Mutating a helical minibinder against a bacteriocin-protection protein

The starting design was an 81-residue minibinder that rested mainly its first and third helices against a bacterial bacteriocin-protection protein.

Target sequence: MAKSEGQPEWPLLLCANQQEWEAWLEENHFQSRGVRLQIAKKNTGLTSVSYAEALDSALCYGWIDSRKEKLDDQSWVQRFGPRGKNSIWSQVNKEKVERLTLEGRMKPAGLQAIETAKQNGRWEAAYEPQSRSSLPAELEAAFAEHPRAREFYDTLDSQNKYAFAFRIHNAKKPETRRKKAEEFIRMLENGEKIYP

Starting design: SEEEELEEAQEEYEEIKANSVEGIAAFLGEENAQKLVQKAEQAFAPEWEAYSSGNYEESADELFDKLADILLDLFGESMSQ

Predicted complex (target, then binder):
């Protein structure tokens, strides 16, 4: 919708514990589009629900975490909102909701989110969070013959490492994968990276 | 056959989108990753339409290399903000 461009500010919410957060979710999960949940930093004297507790309860109501934000010296913000209809599921969150189901904690809205994911294929397509963290075989083989490239690669941040792996992983043909690995070796030997 | 190639490309397209959300979510969170991939999908739509209509002169590898360019450009922009 064209009129959704200026998104309203989500309300800031502080819950002292998991029970308060779940009470809010029980009353508001169906109508709310999201909240900025305030989480206390360690050793500050502020009391709040923990992130781990908040995520478990959110999943029970079909909600999920998103961006964190800075707030002040005592706390930070974790955004939570309802899952979108085509939301992608991680294997980690799939395992969490399976545990929550066995514990008898899942609510109708959370169960509906699982059913939606099963119906649109996202549940069966769940991925391990680390499925894209491994080096493509073509690049690993090239590093064996190019130790200077490997040395520079090892100094890169995670975003650059992800970008190099991403390009090879998304090429299906062996010839294309080899050509990209050769190109990346040249870049790495010249101290070049994808993001400056 | 062309029909088999299109079906394979469609599956690859969906796989790249799903894998991109999961991988980028580790950096930006799931909501922002999904918005980024949806924006990439919109930018890629002319290339995909040309390919799926038989009006694309290059291979599926070259097609998806362009998608990778779009995704990584958007990812770089999002991380710099």
């Amino acid at each position: 919708m064209a009129k959704s461009e200026g998104q309203p500010e989500w309300p800031l919410l502080l819950c002292a514990n998991q029970q308060e957060w779940e009470a809010w979710l029980e009353e508001n999960h169906f109508q709310s589009r999201g909240v900025r949940l305030q989480i206390a930093k360690k050793n500050t004297g502020l009391t709040s629900v923990s992130y781990a507790e908040a995520l478990d309860s959110a999943l029970c109501y079909g909600w999920i975490d998103s961006r964190k934000e800075k707030l002040d010296d005592q706390s930070w913000v974790q955004r939570f909102g309802p899952r979108g209809k085509n939301s992608i599921w991680s294997q980690v969150n799939k395992e969490k909701v399976e545990r929550l189901t066995l514990e008898g904690r899942m609510k109708p809205a959370g169960l509906q989110a699982i059913e939606t994911a099963k119906q649109n294929g996202r549940w069966e397509a769940a991925y391990e969070p680390q499925s894209r963290s491994s080096l493509p075989a073509e690049l690993e083989a090239a590093f064996a013959e190019h130790p200077r490239a490997r040395e520079f690669y090892d100094t890169l941040d995670s975003q650059n490492k992800y970008a190099f792996a991403f390009r090879i992983h998304n090429a299906k043909k062996p010839e294309t994968r080899r050509k990209k690995a050769e190109e990346f070796i040249r870049m790495l030997e010249n101290g070049e990276k994808i993001y400056p | 056959s062309e029909e088999e190639e299109l079906e394979e490309a469609q599956e690859e397209y969906e796989e790249i989108k799903a894998n991109s959300v999961e991988g980028i979510a580790a950096f930006l969170g799931e909501e922002n990753a999904q918005k980024l991939v949806q924006k990439a999908e919109q930018a890629f739509a002319p290339e995909w339409e040309a390919y799926s209509s038989g009006n694309y002169e290059e291979s599926a590898d070259e097609l998806f290399d362009k998608l990778a360019d779009i995704l990584l450009d958007l990812f770089g922009e999002s991380m710099s903000q």

The binder's Ile24, Phe27, Ala68, Leu71, Leu72 and Phe75 covered a helical surface of the target centred on Tyr162 and Phe166. Nearby, the binder's Glu15, Asp65 and Asp69 formed salt bridges with the target's Lys172, Arg167 and Lys180.

All structures were predicted, and effects on binding were computed from their interface scores rather than measured. Each design was made from, and compared with, the best so far, called the reference. Mutations always refer to the binder.

1. The first design changed Asn19 to Phe, Ser20 to Leu and Gly23 to Phe in helix 1. All three original residues grazed the target's Tyr162, with Asn19 also near its Tyr127 and Ser20 near its Phe166. The design was far less likely to bind, by the model, and had no reliable pose. Three bulky side chains may have overfilled the space between the proteins.

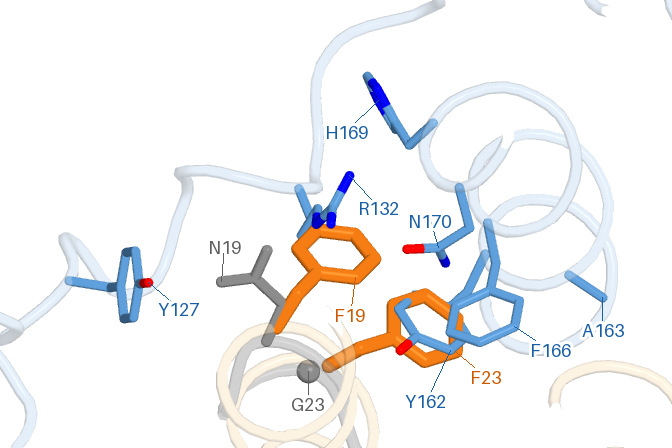
Asn19 to Phe and Gly23 to Phe on the reference pose near the target's Tyr127, Tyr162 and Phe166, with old side chains gray, new ones orange and target residues blue. These views use one predicted model apiece and draw its polar contacts as dashes; some don't hold up in repeat predictions, and the text doesn't count them.

2. Gly23 to Leu was combined with Phe75 to Gln and Gly76 to Ile. Gly23 and Gly76 made only marginal contacts, whereas Phe75, in helix 3, lay against the target's Gln159, Tyr162 and Tyr195. The result was inferior by the score. In a different pose, Leu23 reached target residues including Tyr127 and Phe166, Ile76 met Gln159 and Tyr195, and Gln75 kept only Tyr162, with a hydrogen bond. The added contacts perhaps could not replace a well-seated aromatic ring.

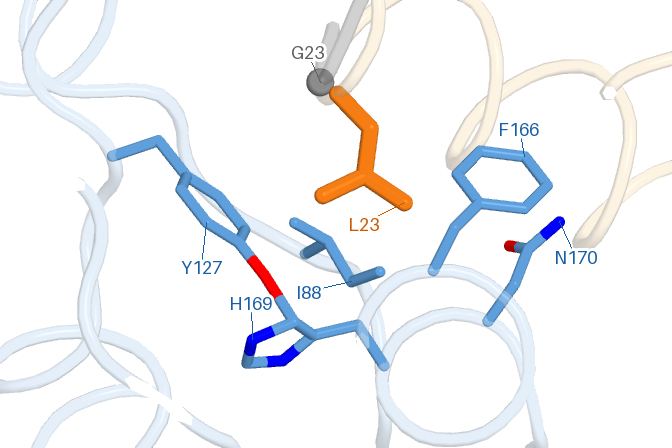
Gly23 to Leu near the target's Ile88, Tyr127 and Phe166, with the reference overlaid on this design's pose.

3. This design changed Glu12 to Ala, Glu31 to Ala and Leu72 to Tyr. The glutamates had touched the target's Lys172 and Ser66, respectively. Leu72 had nestled among its Ala163, Phe166 and Arg167 and made a backbone hydrogen bond to Tyr195. The mutations were predicted to weaken binding greatly, and no dependable pose emerged. Tyrosine may have been too large for the leucine's site.

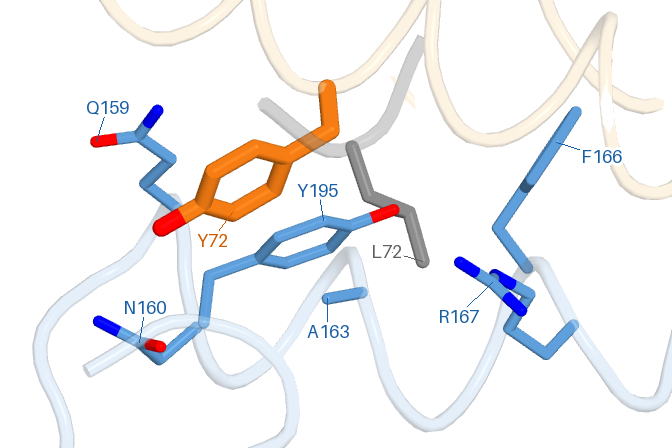
Leu72 to Tyr among the target's Ala163, Phe166, Arg167 and Tyr195.

4. Glu15 to Leu replaced the salt-bridge partner of the target's Lys172, while Asn19 to Ser shortened a residue that brushed its Tyr127 and Tyr162. By the score, the design was far inferior, and its placement was uncertain. Leucine cannot pair with a charge and serine has less reach than asparagine, so either could have contributed.

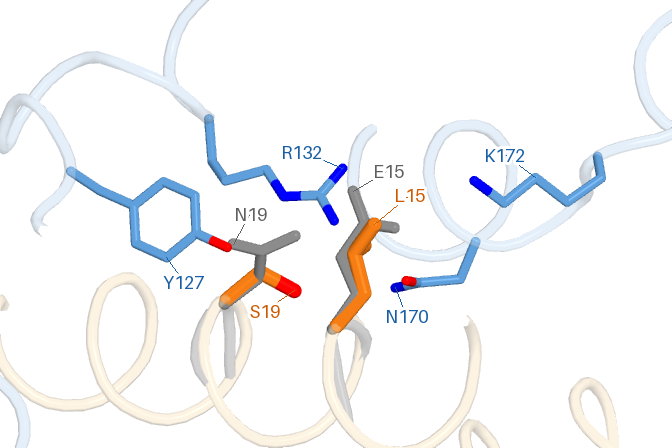
Asn19 to Ser and Glu15 to Leu on the reference pose, near the target's Tyr127, Asn170 and Lys172.

5. Lys17 to Arg and Glu31 to Asp both preserved charge. Lys17 had skimmed the target's Ile88, and Glu31, in helix 2, had hydrogen-bonded to its Ser66. Predicted binding was about unchanged, and the reference stood. Neither new residue made a lasting contact, and the shifted pose lost the Glu15 salt bridge and the packing of Val21 and Glu22. These contacts seemed dispensable.

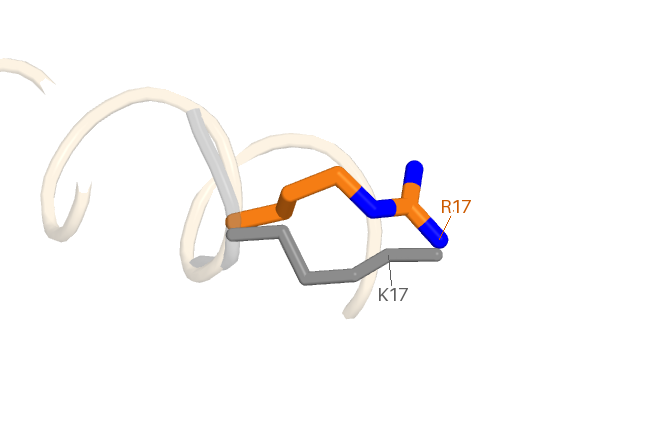
Lys17 to Arg, with the reference overlaid on this design's pose and no target residue close enough to draw.

6. Ala18 to Tyr enlarged a residue touching the target's Tyr127, and Phe75 to Tyr added a hydroxyl to the ring lying against its Gln159, Tyr162 and Tyr195. The model rated this design much less likely to bind and could not place it reliably. Crowding at position 18 or the cost of burying a hydroxyl at 75 might have been responsible.

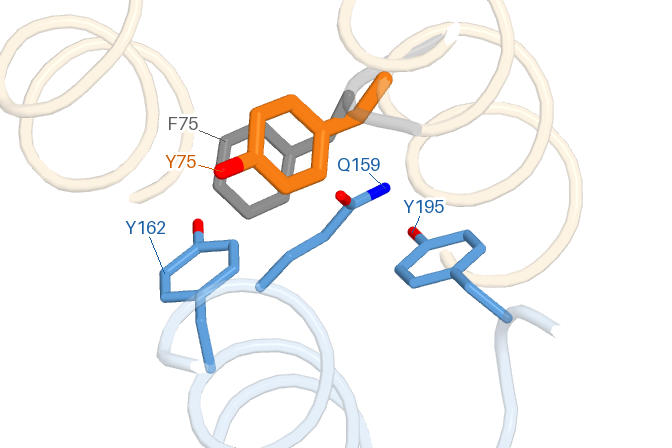
Phe75 to Tyr beside the target's Gln159, Tyr162 and Tyr195.

7. Phe75 to Tyr was next joined by Glu15 to Ala and Leu72 to Ala, altering the residues that faced the target's Tyr162, Lys172 and Phe166, respectively. A large weakening of binding was predicted, with no convincing pose. Trimming Leu72 plausibly left a gap in the hydrophobic contact, although its effect was not isolated.

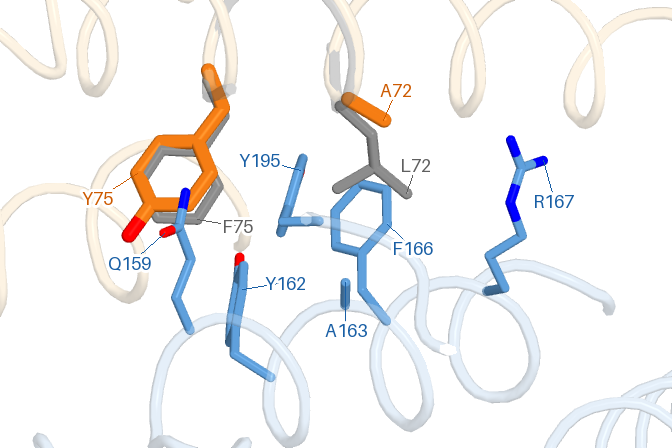
Leu72 to Ala and Phe75 to Tyr on the reference pose, near the target's Tyr162, Phe166 and Tyr195.

8. Three mutations fell in helix 3: Ala68 to Val, Phe75 to Tyr and Met79 to Gln. Ala68 had touched the target's Phe166, while Phe75 and Met79 shared its Gln159. The design was inferior by the score and lacked a trustworthy pose. All three designs containing Tyr75 had lost ground, casting suspicion on the hydroxyl without proving it responsible.

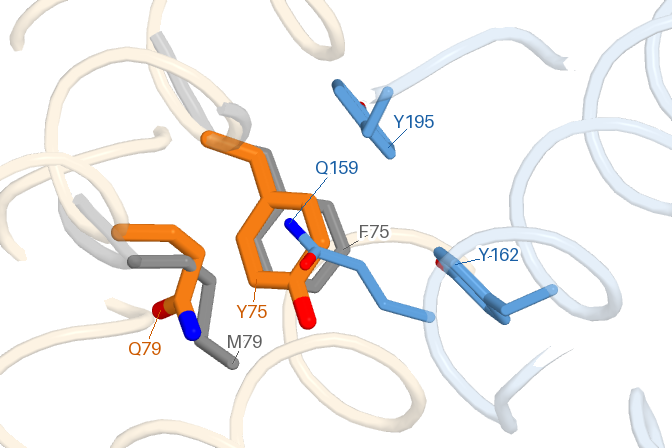
Phe75 to Tyr and Met79 to Gln on the reference pose, near the target's Gln159, Tyr162 and Tyr195.

9. Ile24 to Met and Ala68 to Ser changed residues resting on the target's Tyr162 and Phe166, respectively. The pair was predicted to strengthen binding, and this design became the reference. Met24 spanned both rings, while Ser68 only grazed the target's Phe166, Arg167 and Asn170. The binder's Asp61 gained a salt bridge to Lys173 as Glu15 lost its own. Methionine's longer, flexible chain may have fitted the aromatic surface better, though the mutations were not separated.

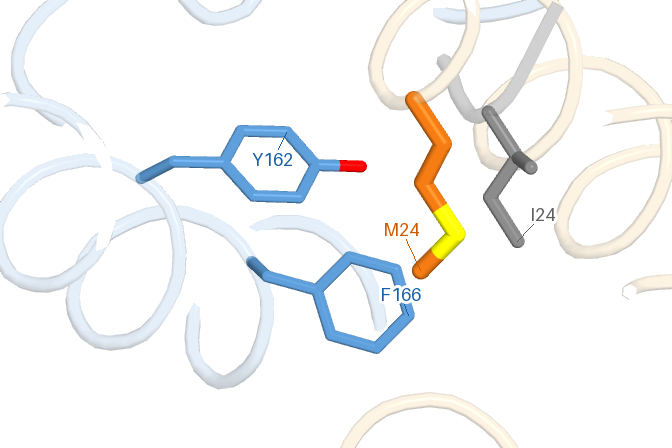
Ile24 to Met beside the target's Tyr162 and Phe166.

10. Met24 to Trp put a large ring in place of the chain spanning the target's Tyr162 and Phe166, and Glu31 to Gln neutralized a residue now without a steady partner. By the model, the design was less likely to bind. The pose shifted, Trp24 touched only Tyr162, and Gln31 found no partner. A rigid indole apparently could not follow the surface as methionine had.

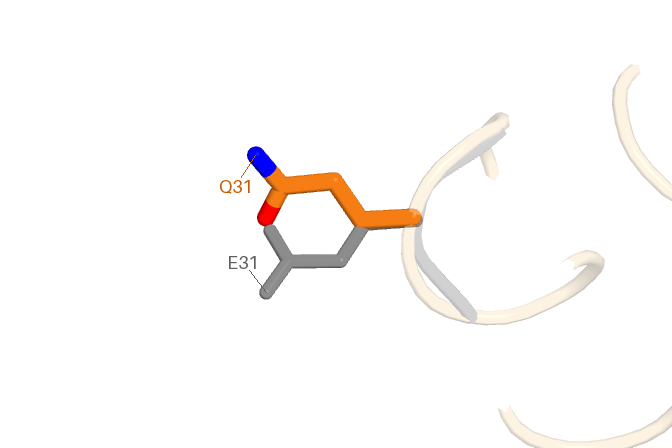
Glu31 to Gln, with the reference overlaid on this design's pose and no target residue within drawing range.

11. Ile16 to Val trimmed a residue against the target's Asn170, and Phe75 to Leu replaced the ring against its Gln159, Tyr162 and Tyr195. The score placed this design as inferior. Val16 kept its contact, but Leu75 retained only Tyr162. Elsewhere, Asp61 lost its salt bridge and the binder's Lys17 approached the like-charged Arg122 of the target. Hydrophobicity alone seemed insufficient at 75, where the ring's breadth probably mattered.

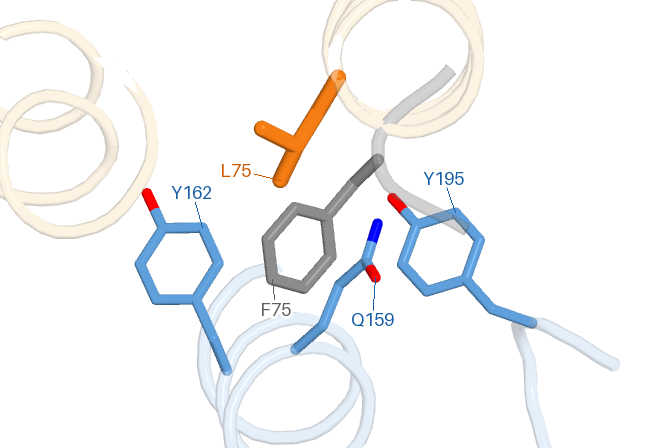
Phe75 to Leu near the target's Gln159, Tyr162 and Tyr195.

12. This design changed Asn19 to Ser, Leu72 to Asp and Met79 to Leu. The original residues had contacted the target's Tyr127, the site around its Phe166, and its Gln159, respectively. Binding was predicted to weaken sharply, and the pose was unresolved. Even with the target's Arg167 nearby, a carboxylate was probably a poor substitute for leucine's nonpolar packing.

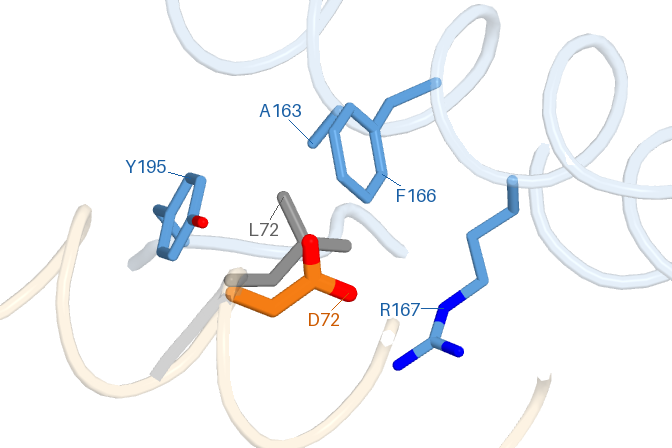
Leu72 to Asp on the reference pose, among the target's Ala163, Phe166, Arg167 and Tyr195.

13. Ser20 to Ala altered a residue just reaching the target's Tyr162 and Phe166. It came with Ser59 to Asp in a loop and Phe64 to Met in helix 3, both at positions without steady contacts. The design was superior by the score and became the reference. Ala20 settled on Phe166, while Asp59 and Met64 stayed unengaged. In the shifted pose, the binder's Asn19 hydrogen-bonded to the target's Ile88 backbone, and Glu22 paired with Arg83. A methyl group may have suited the aromatic surface, but the repositioning could also have supplied the gain.

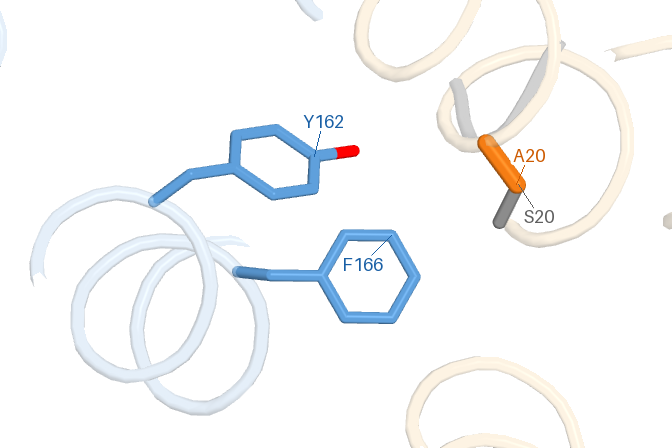
Ser20 to Ala near the target's Tyr162 and Phe166, with the preceding reference overlaid on this design's pose.

14. Glu22 to Leu was tested with Glu31 to Asp and Val37 to Glu. Glu22 had bonded to the target's Arg83, Ser90 and Asn93, Glu31 had no steady partner, and Val37 grazed its Arg67. The design was about as likely to bind, by the model, so the reference was kept. The binder shifted, bringing Leu22 to the target's Ala125 and Tyr127, Asp31 to Ser66, and Glu37 into a salt bridge with Arg122. One set of peripheral contacts had apparently been traded for another of similar value.

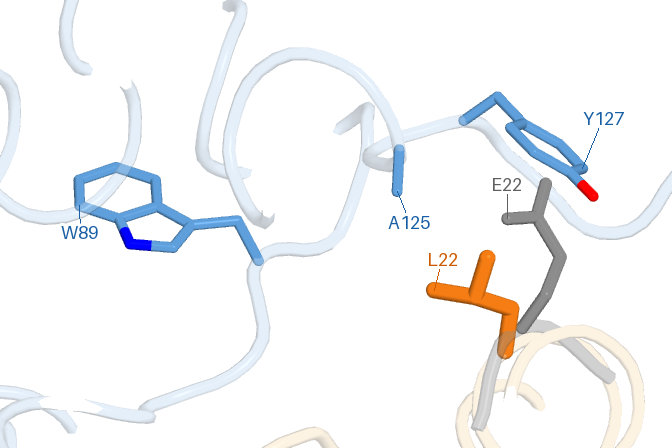
Glu22 to Leu near the target's Trp89, Ala125 and Tyr127, with the reference overlaid on this design's pose.

15. Glu12 to Asn, Ala20 to Leu and Glu31 to Tyr came together. The first two positions had touched the target's Lys172 and Phe166, while the third was unengaged. The design proved far inferior by the score. Asn12 and Leu20 kept those partners and Tyr31 found none, but the pose moved, costing Asn19 its hydrogen bond while adding salt bridges. The contacts did not explain so large a decline, although Leu20 had also featured in design 1, hinting at limited room.

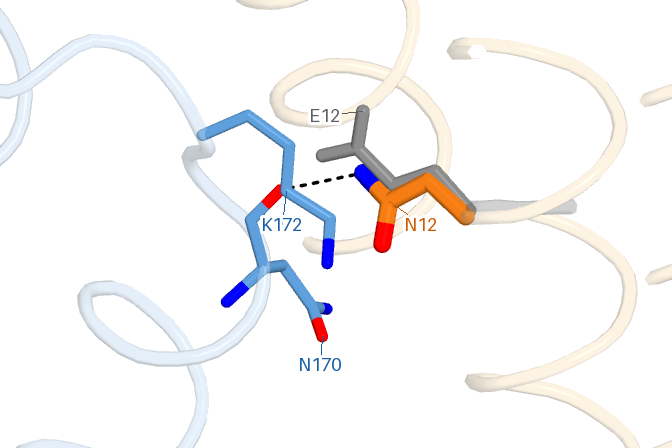
Glu12 to Asn near the target's Asn170 and Lys172, with the reference overlaid on this design's pose.

16. Ile16 to Val, against the target's Asn170, was paired with Asp69 to Val, which removed a salt-bridge partner of its Arg167. By the model, this design was more likely to bind, and it became the reference. Val16 kept its contact and Val69 leaned on Arg167, whose long side chain offers nonpolar surface. As the pose shifted, Glu22 lost its salt bridge, but the binder's Asp59 paired with the target's Lys173 and Asp61 hydrogen-bonded to the Lys172 backbone. Val16's tolerance here suggested that Leu75 had been the liability in design 11.

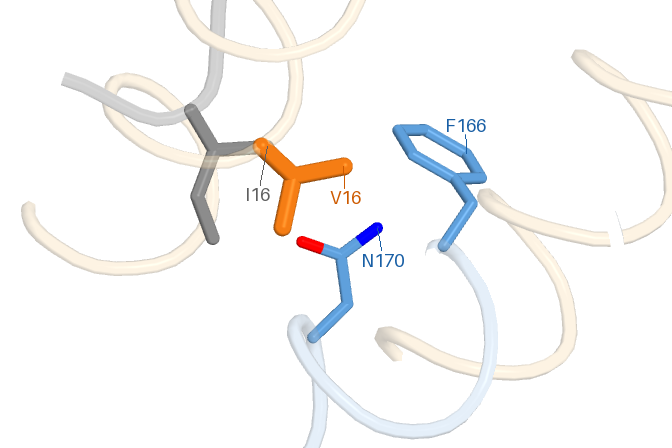
Ile16 to Val beside the target's Phe166 and Asn170.

17. Glu12 to Asp, Asp59 to Ile and Met79 to Tyr changed the partners of the target's Lys172, Lys173 and Gln159, respectively. The mutations were predicted to weaken binding severely and left no credible pose. Losing the Asp59 salt bridge or crowding position 79 with a ring might have been the cause.

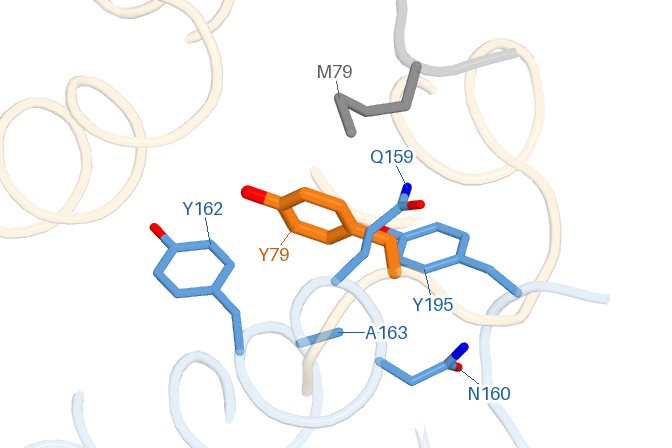
Met79 to Tyr on the reference pose, near the target's Gln159, Tyr162 and Tyr195.

18. This design changed Glu12 to Ser, Val21 to Ala and Ala26 to Glu in helix 1. Only Glu12 had a steady contact, with the target's Lys172. The combination was predicted to strengthen binding and became the reference. Ser12 only brushed Lys172, Ala21 stayed unengaged, and Glu26 skimmed the target's Val92 and Pro129. These light contacts explained little, but the shifted pose let the binder's Asn19 hydrogen-bond to the target's Asn170, which may have helped.

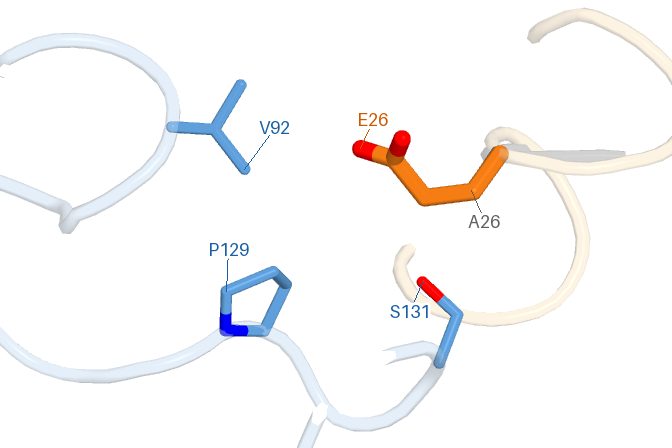
Ala26 to Glu near the target's Val92, Pro129 and Ser131, with the preceding reference overlaid on this design's pose.

Design 18 was the best overall, carrying the mutations of designs 9, 13 and 16 along with its own. It was far superior to the start by the score, and its interface was predicted with confidence.

Final design: SEEEELEEAQESYEEVKANAAEGMAEFLGEENAQKLVQKAEQAFAPEWEAYSSGNYEEDADELMDKLSVILLDLFGESMSQ

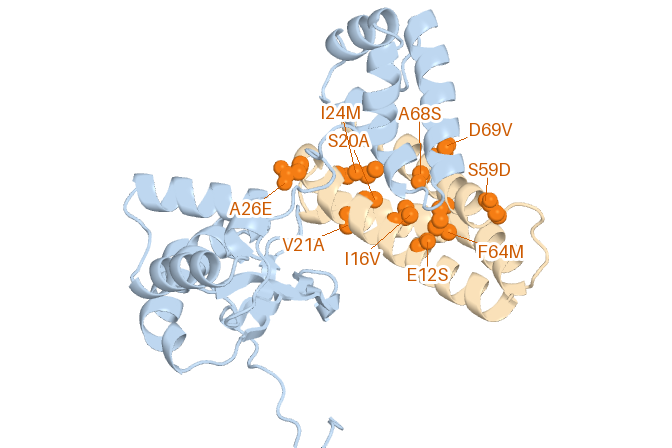
The final complex, with the target pale blue, the binder pale orange and side chains differing from the start shown as orange spheres.

The predictions favored a close nonpolar cover for the target's Tyr162 and Phe166. On the binder, this meant a small Ala20, a flexible Met24, leucines at 71 and 72, and aromatic rings at 27 and 75, with Met79 against the target's Gln159. Around this core they favored polar residues, with Asn19 and Ser68 hydrogen-bonding to the target's Asn170. Acidic side chains at binder positions 15, 30, 59, 61 and 65 met the target's Lys172, Lys68, Lys173, Arg167 and Lys180, although not every salt bridge was needed, and valine served at 69.

The predictions argued against replacing Leu72, Phe75, Asn19 or Met79, adding bulk at 20 or 23, or placing tryptophan at 24. Because mutations always came in groups, the preferences that recurred across designs, especially for Leu72 and Phe75, were the best supported.